# Mutations at the interface of a minibinder and a LysR substrate-binding domain

An arginine in a loop of the target meets both helices of a 67-residue minibinder, pairing with an aspartate while resting against a methionine and a phenylalanine. The target is a LysR substrate-binding domain-containing protein from Actinomycetes. All structures here, and all verdicts on whether a mutation strengthens, weakens or preserves binding, are computed rather than measured.

Target sequence: MISASWADLADGLAAARAVGSGRVGRLRIGFAASLALTILPGLLRSLLRTFRHQFPGVHLDIHEMTTAPQIAALHDKTIDIGLLREPPTDETELGFRTVLSEPFVAVLPFTHPLATQRAVQLAQLADSPFVLLPRAVGPTLHDQIISLCTAAGFTPQIAQRPVEWQTVCALVETGLGVSLAPASTRRIRLKGVAFRRIEPGTARTRVAVAWREYDHNPLVTSLLATISQDPPDRPCGQ

Starting binder sequence: MNSVELIRKLVKDHGARLRRMEKEYAEMKADVGNDLQAEALEEFREDLEQQKESFEALVEVLEELEQ

Co-folded model of the target and the binder:
Amino acid sequence: MISASWADLADGLAAARAVGSGRVGRLRIGFAASLALTILPGLLRSLLRTFRHQFPGVHLDIHEMTTAPQIAALHDKTIDIGLLREPPTDETELGFRTVLSEPFVAVLPFTHPLATQRAVQLAQLADSPFVLLPRAVGPTLHDQIISLCTAAGFTPQIAQRPVEWQTVCALVETGLGVSLAPASTRRIRLKGVAFRRIEPGTARTRVAVAWREYDHNPLVTSLLATISQDPPDRPCGQ
Amino acid sequence: MNSVELIRKLVKDHGARLRRMEKEYAEMKADVGNDLQAEALEEFREDLEQQKESFEALVEVLEELEQ
């Protein structure tokens, strides 16, 4: 039926009524797994501290999901907030706010000849097999990584396609290839993996909060007010 | 997996990672002997502090959710 606007209104009224009566409201958050190492813990803590005073009884539903599923879940109203990398640029029904911007780093086995360098020319990786997340997991990030390689004069030979950065790093550690990753991926901390700046080093990858642009849920509004608009933190390891 | 179980898993995983990082930091500190190693040690120390803050945040979240 034509009930999308009714569903939106009913959701907003239910949330407002729950908060006004002291009953439990609900905020459903999807997040990409790697963000558990960066912004997720601090965000959740800040939300709970804020909600304790403003919205007592609020229930958080937290779901691990990759970027493309988060976009679908926002449209389907199965989550209210997404935490995702490289938001799409053509979503007119969704709002996005960058909360982290960071450079890319090369991910090398510690035995790789270039691991002794502080920075790596990206073109030097042309003959190495690559370990990369499949495009379906995050199309914009995937295409950005491919574009960096093609701008450096090569198309990466993708040997392995794991679905999480933790697995990318583990496979690189075993010597199955190299990768390009957001700089914060260094926080996975595997002894057999070197994380090195790339040159040219001007490309950046962004993490954003995503929401439905016309969502009147006061919990969403409160989350957005909680999020700092200061410049994103620099990733570990420059 | 419900939200409490997910956060509990994250606390366990972060705790294990943090213990490994503390051990690695102590080893690096004991072996530092030049400016490059000292710079690497300071960068590691900063990341370790950030990971400690993340762990503490997750513990607080878990405690709130388990009430």
């Amino acid at each position: 039926m034509i009930s999308a606007s009714w569903a939106d209104l009913a959701d907003g009224l239910a949330a407002a009524r729950a908060v006004g009566s002291g009953r439990v409201g609900r905020l459903r958050i999807g997040f990409a797994a790697s963000l558990a190492l960066t912004i997720l813990p601090g965000l959740l803590r800040s939300l709970l501290r804020t909600f304790r005073h403003q919205f007592p009884g609020v229930h958080l539903d937290i779901h691990e999901m990759t970027t493309a599923p988060q976009i679908a879940a926002l449209h389907d109203k199965t989550i209210d907030i997404g935490l995702l990398r490289e938001p799409p640029t053509d979503e007119t029904e969704l709002g996005f706010r960058t909360v982290l911007s960071e450079p890319f780093v090369a991910v090398l086995p510690f035995t790789h000849p270039l691991a002794t360098q502080r920075a790596v020319q990206l073109a030097q990786l042309a003959d190495s097999p690559f370990v990369l997340l499949p495009r379906a997991v995050g199309p914009t990030l995937h295409d950005q990584i491919i574009s960096l390689c093609t701008a450096a004069g090569f198309t990466p030979q993708i040997a392995q396609r794991p679905v999480e950065w933790q697995t990318v790093c583990a496979l690189v550690e075993t010597g199955l290839g190299v990768s390009l990753a957001p700089a914060s991926t260094r926080r996975i901390r595997l002894k057999g993996v070197a994380f090195r700046r790339i040159e040219p080093g001007t490309a950046r990858t962004r993490v954003a909060v995503a929401w439905r642009e016309y969502d009147h849920n006061p919990l969403v509004t409160s989350l957005l007010a909680t999020i700092s608009q200061d410049p994103p933190d620099r990733p570990c390891g420059q | 997996m419900n939200s409490v179980e997910l956060i509990r898993k994250l606390v366990k995983d972060h705790g294990a990672r943090l213990r490994r990082m503390e051990k690695e930091y102590a080893e690096m500190k004991a072996d530092v002997g030049n400016d490059l190693q000292a710079e690497a040690l300071e960068e590691f120390r900063e990341d370790l502090e950030q990971q400690k803050e993340s762990f503490e945040a997750l513990v607080e979240v878990l405690e709130e959710l388990e009430q």

Each mutant is built on and compared with the baseline, the best binder so far.

## S54F

Binder Ser54, in helix 2, lies against target Pro41. With S54F, affinity will probably decrease. The phenylalanine keeps that contact and reaches target Leu37 and Thr38, but a bulky ring may fit poorly so close to this helix. Ser54 is retained.

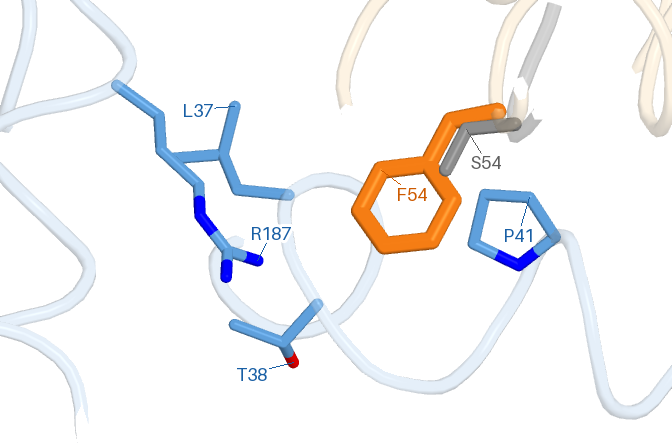
S54F beside target Leu37, Thr38, Pro41 and Arg187, with the old side chain gray, the new one orange and target residues blue. The close-ups each come from a single predicted structure, whose polar contacts are dashed; the description keeps to bonds found in a majority of the models.

## D47A

Binder Asp47, in helix 2, forms a salt bridge with target Arg189. It would seem that D47A leaves predicted affinity lower. Alanine rests against target Arg187; binder Met21 loses target Arg189, while binder Glu24 and Met28 meet target Lys191. These contacts probably cannot replace a polar anchor, and the mutation is dropped.

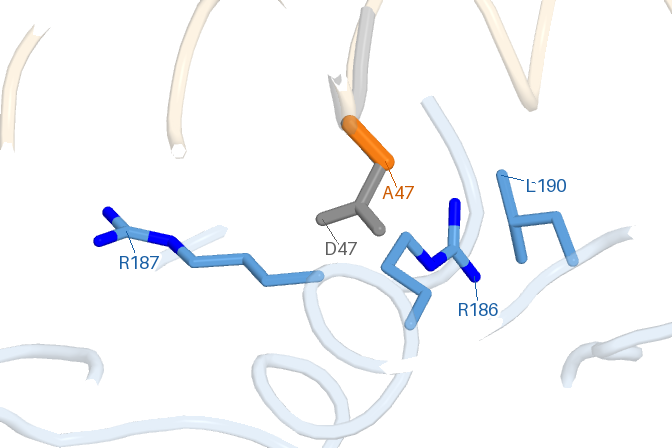
D47A near target Arg186, Arg187 and Leu190, with the old binder laid onto the new pose.

## D47N

D47N replaces the same aspartate, the partner of target Arg189, with a neutral amide of similar size. The predicted binding outlook is strongly negative. Asn47 only leans on target Arg187, binder Met21 again loses its contact, and binder His14 loses its hydrogen bond to the target's Ala36 backbone. The missing anchor probably matters, though why asparagine fares worse than alanine is uncertain. Asp47 stays.

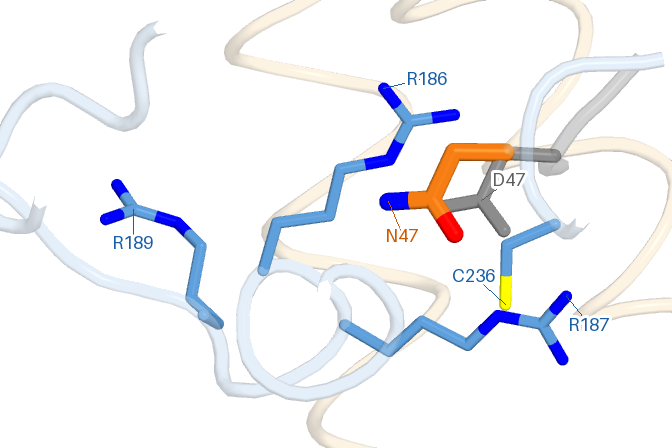
D47N with target Arg186, Arg187 and Arg189.

## V61L

Binder Val61, in helix 2, nestles among target Leu44, Arg45 and Leu48. The V61L mutant's predicted affinity falls sharply, so valine is kept. The mutant cannot be placed reliably on the target, leaving its contacts unknown. The longer leucine may overfill a space suited to valine.

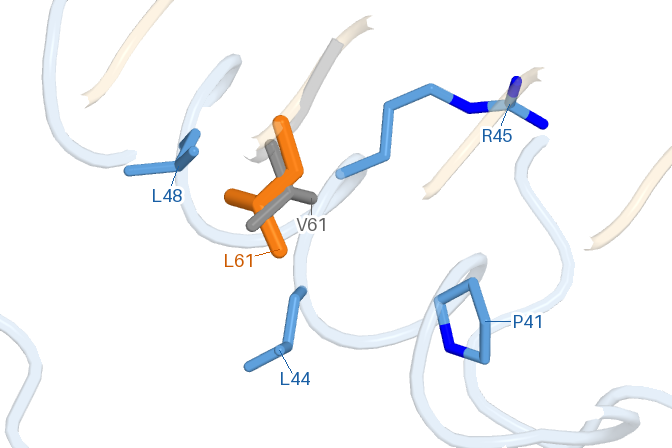
V61L with target Pro41, Leu44, Arg45 and Leu48.

## L10Q, E27D and E43K

In binder helix 1, Leu10 touches target Ala36 and Glu27 pairs with target Lys191; Glu43, in helix 2, has no stable partner. If we introduce L10Q, E27D and E43K, we expect much looser binding. No dependable bound arrangement emerges, and the baseline stands. A polar group on a nonpolar patch or a lysine near an arginine-rich surface could be responsible, but the effects cannot be separated.

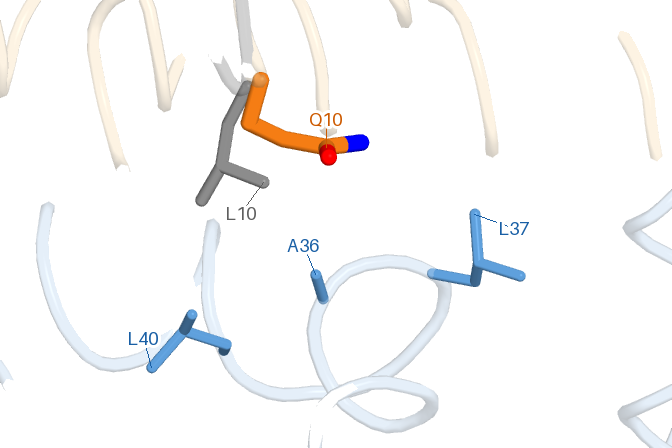
L10Q near target Ala36, Leu37 and Leu40, with the mutant laid onto the earlier design's pose.

## L10F, E27Q and E64D

These mutations alter binder Leu10, against target Ala36; binder Glu27, paired with target Lys191; and binder Glu64, which touches target Leu48 and pairs with Arg52 from helix 2. The modelled complex holds less tightly than the baseline. Phe10 adds target Phe31, Asp64 keeps the glutamate's partners, and Gln27 loses the salt bridge. That loss may contribute, although no mutation is isolated. None is kept.

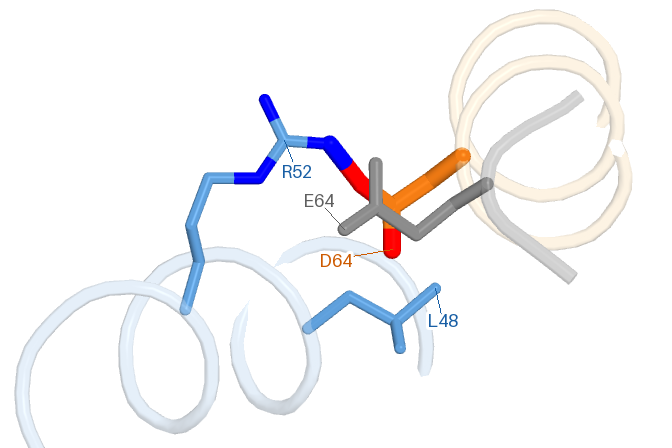
E64D with target Leu48 and Arg52.

## L6F, E43D and Q50P

Binder Leu6, in helix 1, contacts target Phe31 and Ile62. In helix 2, Glu43 is unpartnered and Gln50 hydrogen-bonds to target Arg187. With L6F, E43D and Q50P, affinity will probably decrease, so the baseline is unchanged.

Phe6 keeps the same neighbors, Asp43 pairs with target Arg118, and Pro50 only grazes target Arg187 and Pro235. Binder His14 loses its hydrogen bond, and binder Ser54 shifts from target Pro41 to the Leu37 backbone. Proline lacks a backbone amide hydrogen and may distort the helix, though it is not tested alone.

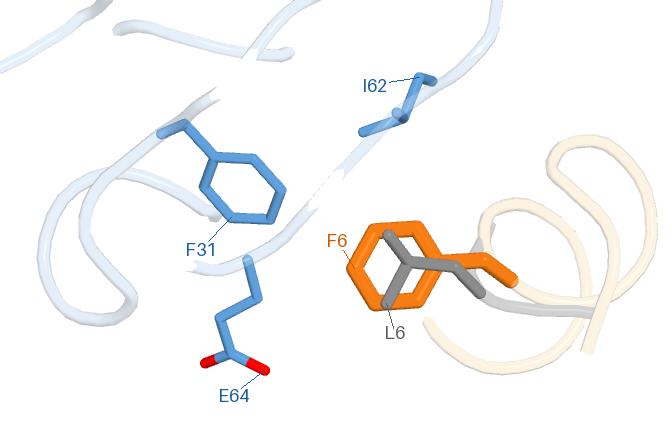
L6F with target Phe31, Ile62 and Glu64.

## E27Q, A57T and E60M

Binder Glu27 pairs with target Lys191. In helix 2, Ala57 sits against target Pro41 and Arg45, while Glu60 touches target Arg45 and pairs with Arg49 and Arg52. E27Q, A57T and E60M appear to leave predicted affinity far lower and are discarded. Thr57 and Met60 preserve the packing, but the salt bridges from positions 27 and 60 vanish, as does binder His14's hydrogen bond. Lost charge pairing is a plausible cause, though threonine may share the blame.

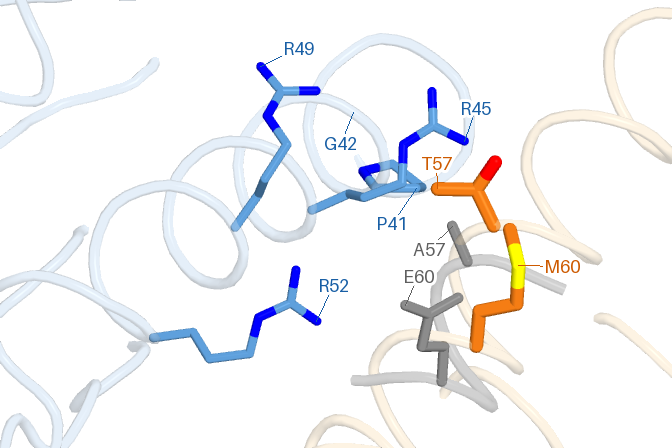
A57T and E60M with target Pro41, Arg45, Arg49 and Arg52.

## S3L

Binder Ser3, early in helix 1, hydrogen-bonds to the backbone of target strand residues Leu60 and Ile62. The computed binding outlook for S3L is strongly negative. Leucine touches the same residues but has no hydroxyl to bond with, and binder Ile7 and Leu10 lose their contacts. Serine, which is retained, probably holds this end of the helix in place.

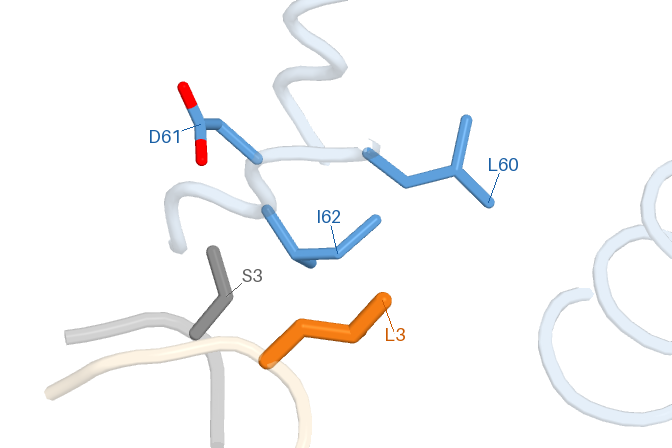
S3L with target Leu60, Asp61 and Ile62.

## A40E

Binder Ala40, in helix 2, makes no lasting contact with the target. The A40E mutant's predicted affinity increases. Glutamate forms a salt bridge with target Arg196, apparently supplying the reach and charge that alanine lacks. This mutant becomes the baseline.

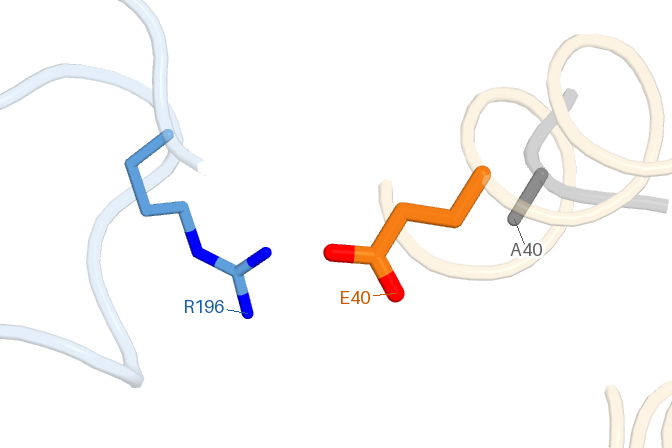
A40E with target Arg196.

## L58Y

Binder Leu58, in helix 2, rests on target Pro41. If we introduce L58Y, we expect steady binding. Tyrosine keeps that contact and hydrogen-bonds to the backbone of target Ala36, which binder Leu10 no longer touches. Gain and loss may cancel, and Leu58 stays.

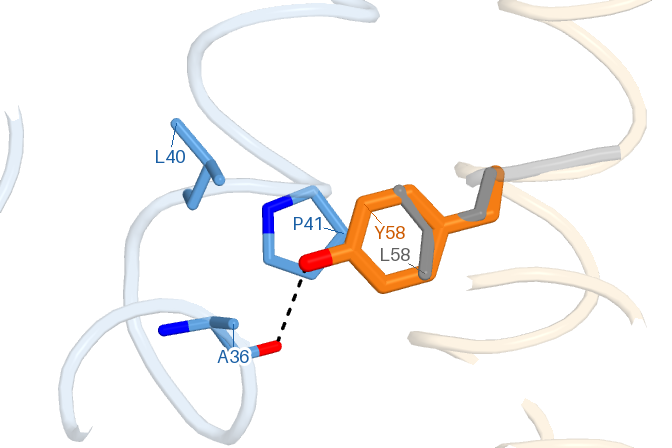
L58Y with target Ala36, Leu40 and Pro41.

## D35E, L36F and D47S

In the current baseline's helix 2, Asp35 has no partner, Leu36 touches target Arg118, and Asp47 pairs with target Arg186 and Arg189. With D35E, L36F and D47S, the modelled complex holds about as tightly as the baseline, which is retained.

Glu35 remains free, and Phe36 adds target Thr116. Ser47 touches target Arg189 and hydrogen-bonds to the Arg186 backbone, while binder Arg17 bonds to target Gln166. These contacts may offset the lost salt bridges and the approach of binder Glu24 to the like-charged target Glu173.

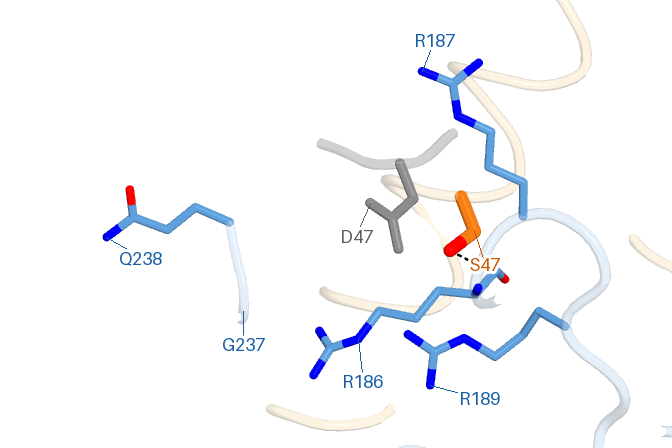
D47S with target Arg186, Arg187 and Arg189.

## L36F

Here binder Leu36, against target Arg118, is mutated alone. With L36F, affinity will probably stay put. The ring adds target Gln117, while binder Ser3 loses its hydrogen bond to target Leu60. The extra packing seems to bring little by itself, and the baseline stands.

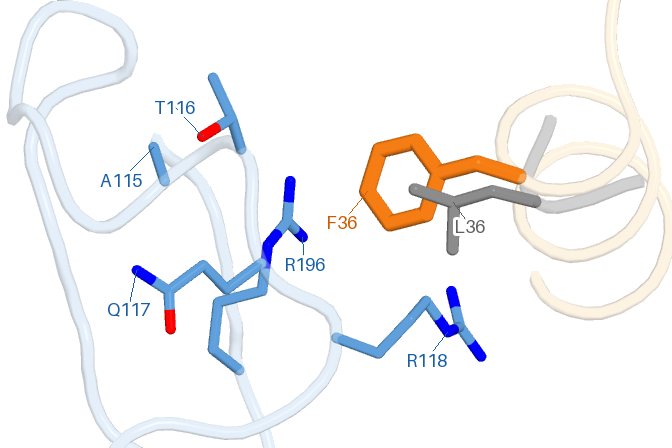
L36F with target Thr116, Gln117, Arg118 and Arg196.

## Q51M, E60H and E64K

Along binder helix 2, Gln51 brushes target Arg187, while Glu60 and Glu64 pair with target Arg49 and Arg52, respectively. It would seem that Q51M, E60H and E64K leave predicted affinity far lower. The mutant has no trustworthy placement on the target and is discarded. Removing acids and facing the arginines with lysine probably turns attraction into repulsion, but individual contributions are unresolved.

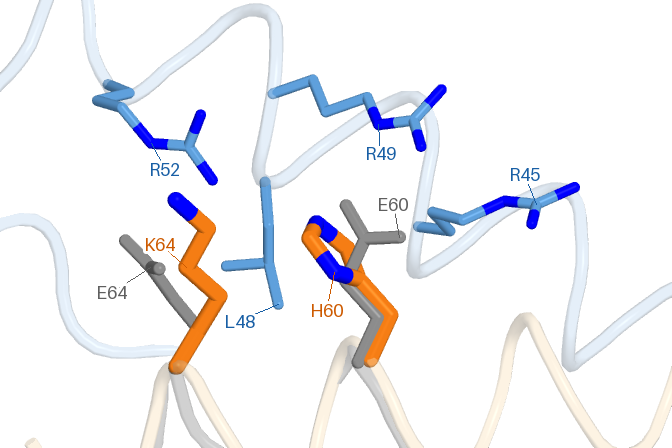
E60H and E64K near target Arg45, Leu48, Arg49 and Arg52, with the mutant laid onto the earlier design's pose.

## D31E

Binder Asp31, in helix 1, has no consistent target contact. The D31E mutant's predicted affinity is maintained. Glutamate likewise finds no partner, presumably because this position lies outside the interface. Asp31 stays.

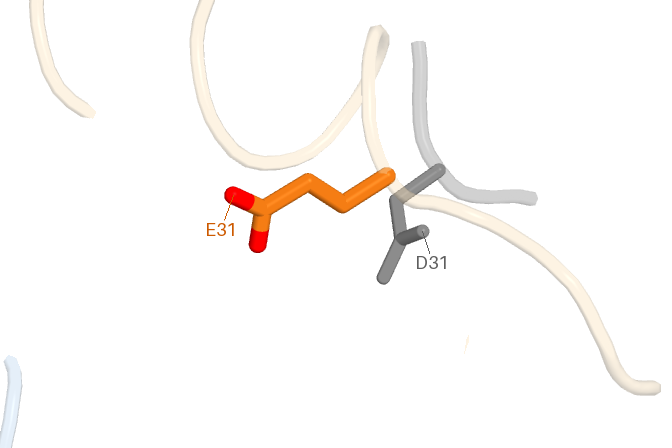
D31E, with no target residue close enough to be drawn.

## L36F, Q50A and S54N

In binder helix 2, Leu36 touches target Arg118, Gln50 hydrogen-bonds to target Arg187, and Ser54 lies against target Pro41. If we introduce L36F, Q50A and S54N, we expect tighter binding, and all three join the baseline.

Phe36 spreads across target Thr116, Gln117 and Arg118, and Ala50 only skims target Arg187. Asn54 keeps target Pro41 and hydrogen-bonds to the Leu37 backbone. Binder His14 gains packing against target Ala36, while binder Arg17 leaves target Leu37. Because L36F alone is neutral, the gain probably involves position 50, position 54 or the combination.

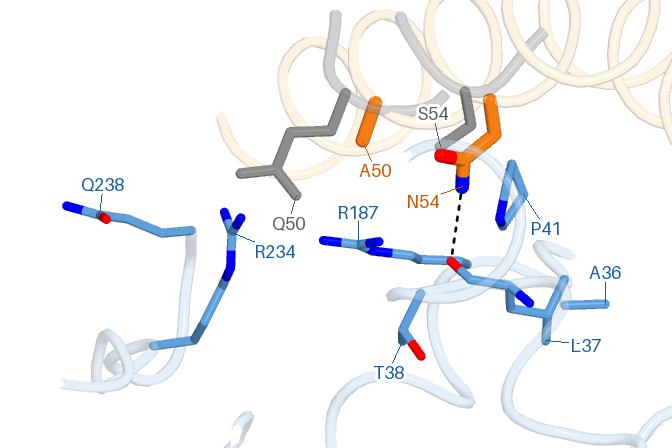
S54N and Q50A with target Leu37, Thr38, Pro41 and Arg187.

## D35R

Binder Asp35, in helix 2, now lightly contacts target Arg118. The modelled D35R complex holds about as tightly as the baseline. Arg35 finds no stable partner. Binder Glu40 trades its salt bridge with target Arg196 for contact with Arg118, binder Phe36 loses target Thr116, and binder Arg17 bonds to the target's Arg187 backbone. These shifts do not clearly explain the neutral result. Asp35 is retained.

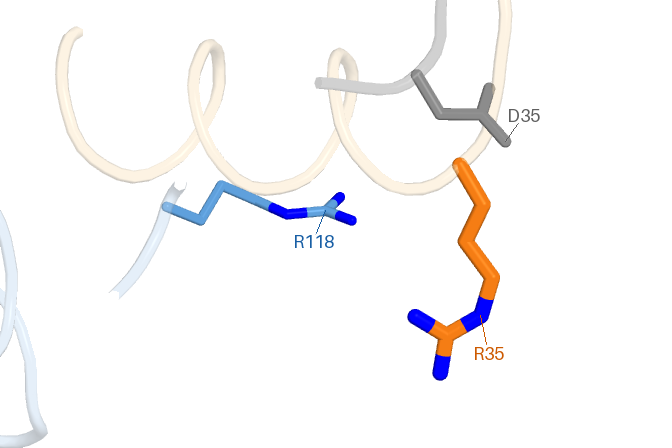
D35R with target Arg118.

## The final design: L36F, A40E, Q50A and S54N

The best design carries these four mutations, has a confidently modelled interface, and is predicted to bind better than the starting binder.

Final binder sequence: MNSVELIRKLVKDHGARLRRMEKEYAEMKADVGNDFQAEELEEFREDLEAQKENFEALVEVLEELEQ

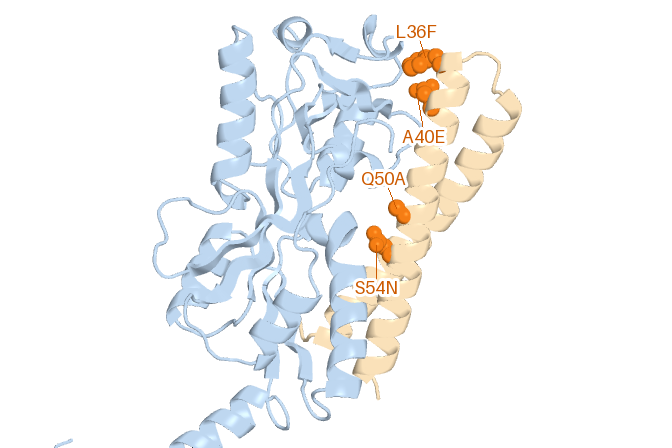
The final complex, with the target pale blue, the binder pale orange and side chains that differ from the start as orange spheres.

## What this target wants from a binder

The predictions favor an acidic helix 2 facing the target's arginines. In the final model, binder Glu39 pairs with target Arg118, Glu40 with Arg196, Glu43 and Asp47 with Arg186 and Arg189, Glu60 with Arg49, and Glu64 with Arg52. A40E is the only gain traced to a single mutation. Position 47 appears to need a polar interaction: aspartate supplies one, and serine is tolerated in one combination.

They also favor small polar side chains that bond to the target backbone, namely binder Ser3 and, alongside Phe36 and Ala50, Asn54. Nonpolar packing comes from binder Leu6, Ile7 and Leu10 against target Phe31, Ile62 and Ala36, and from binder Ala57, Leu58 and Val61 along the target helix from Pro41 to Leu48. The mutations tried at binder positions 31, 35 and 58 make little difference.

The predictions disfavor leucine at binder positions 3 and 61, phenylalanine at 54, and alanine or asparagine at 47. Less certainly, since the evidence comes from combined mutations, they argue against proline within helix 2, loss of the acids at 27 and 60, and lysine at 43 or 64.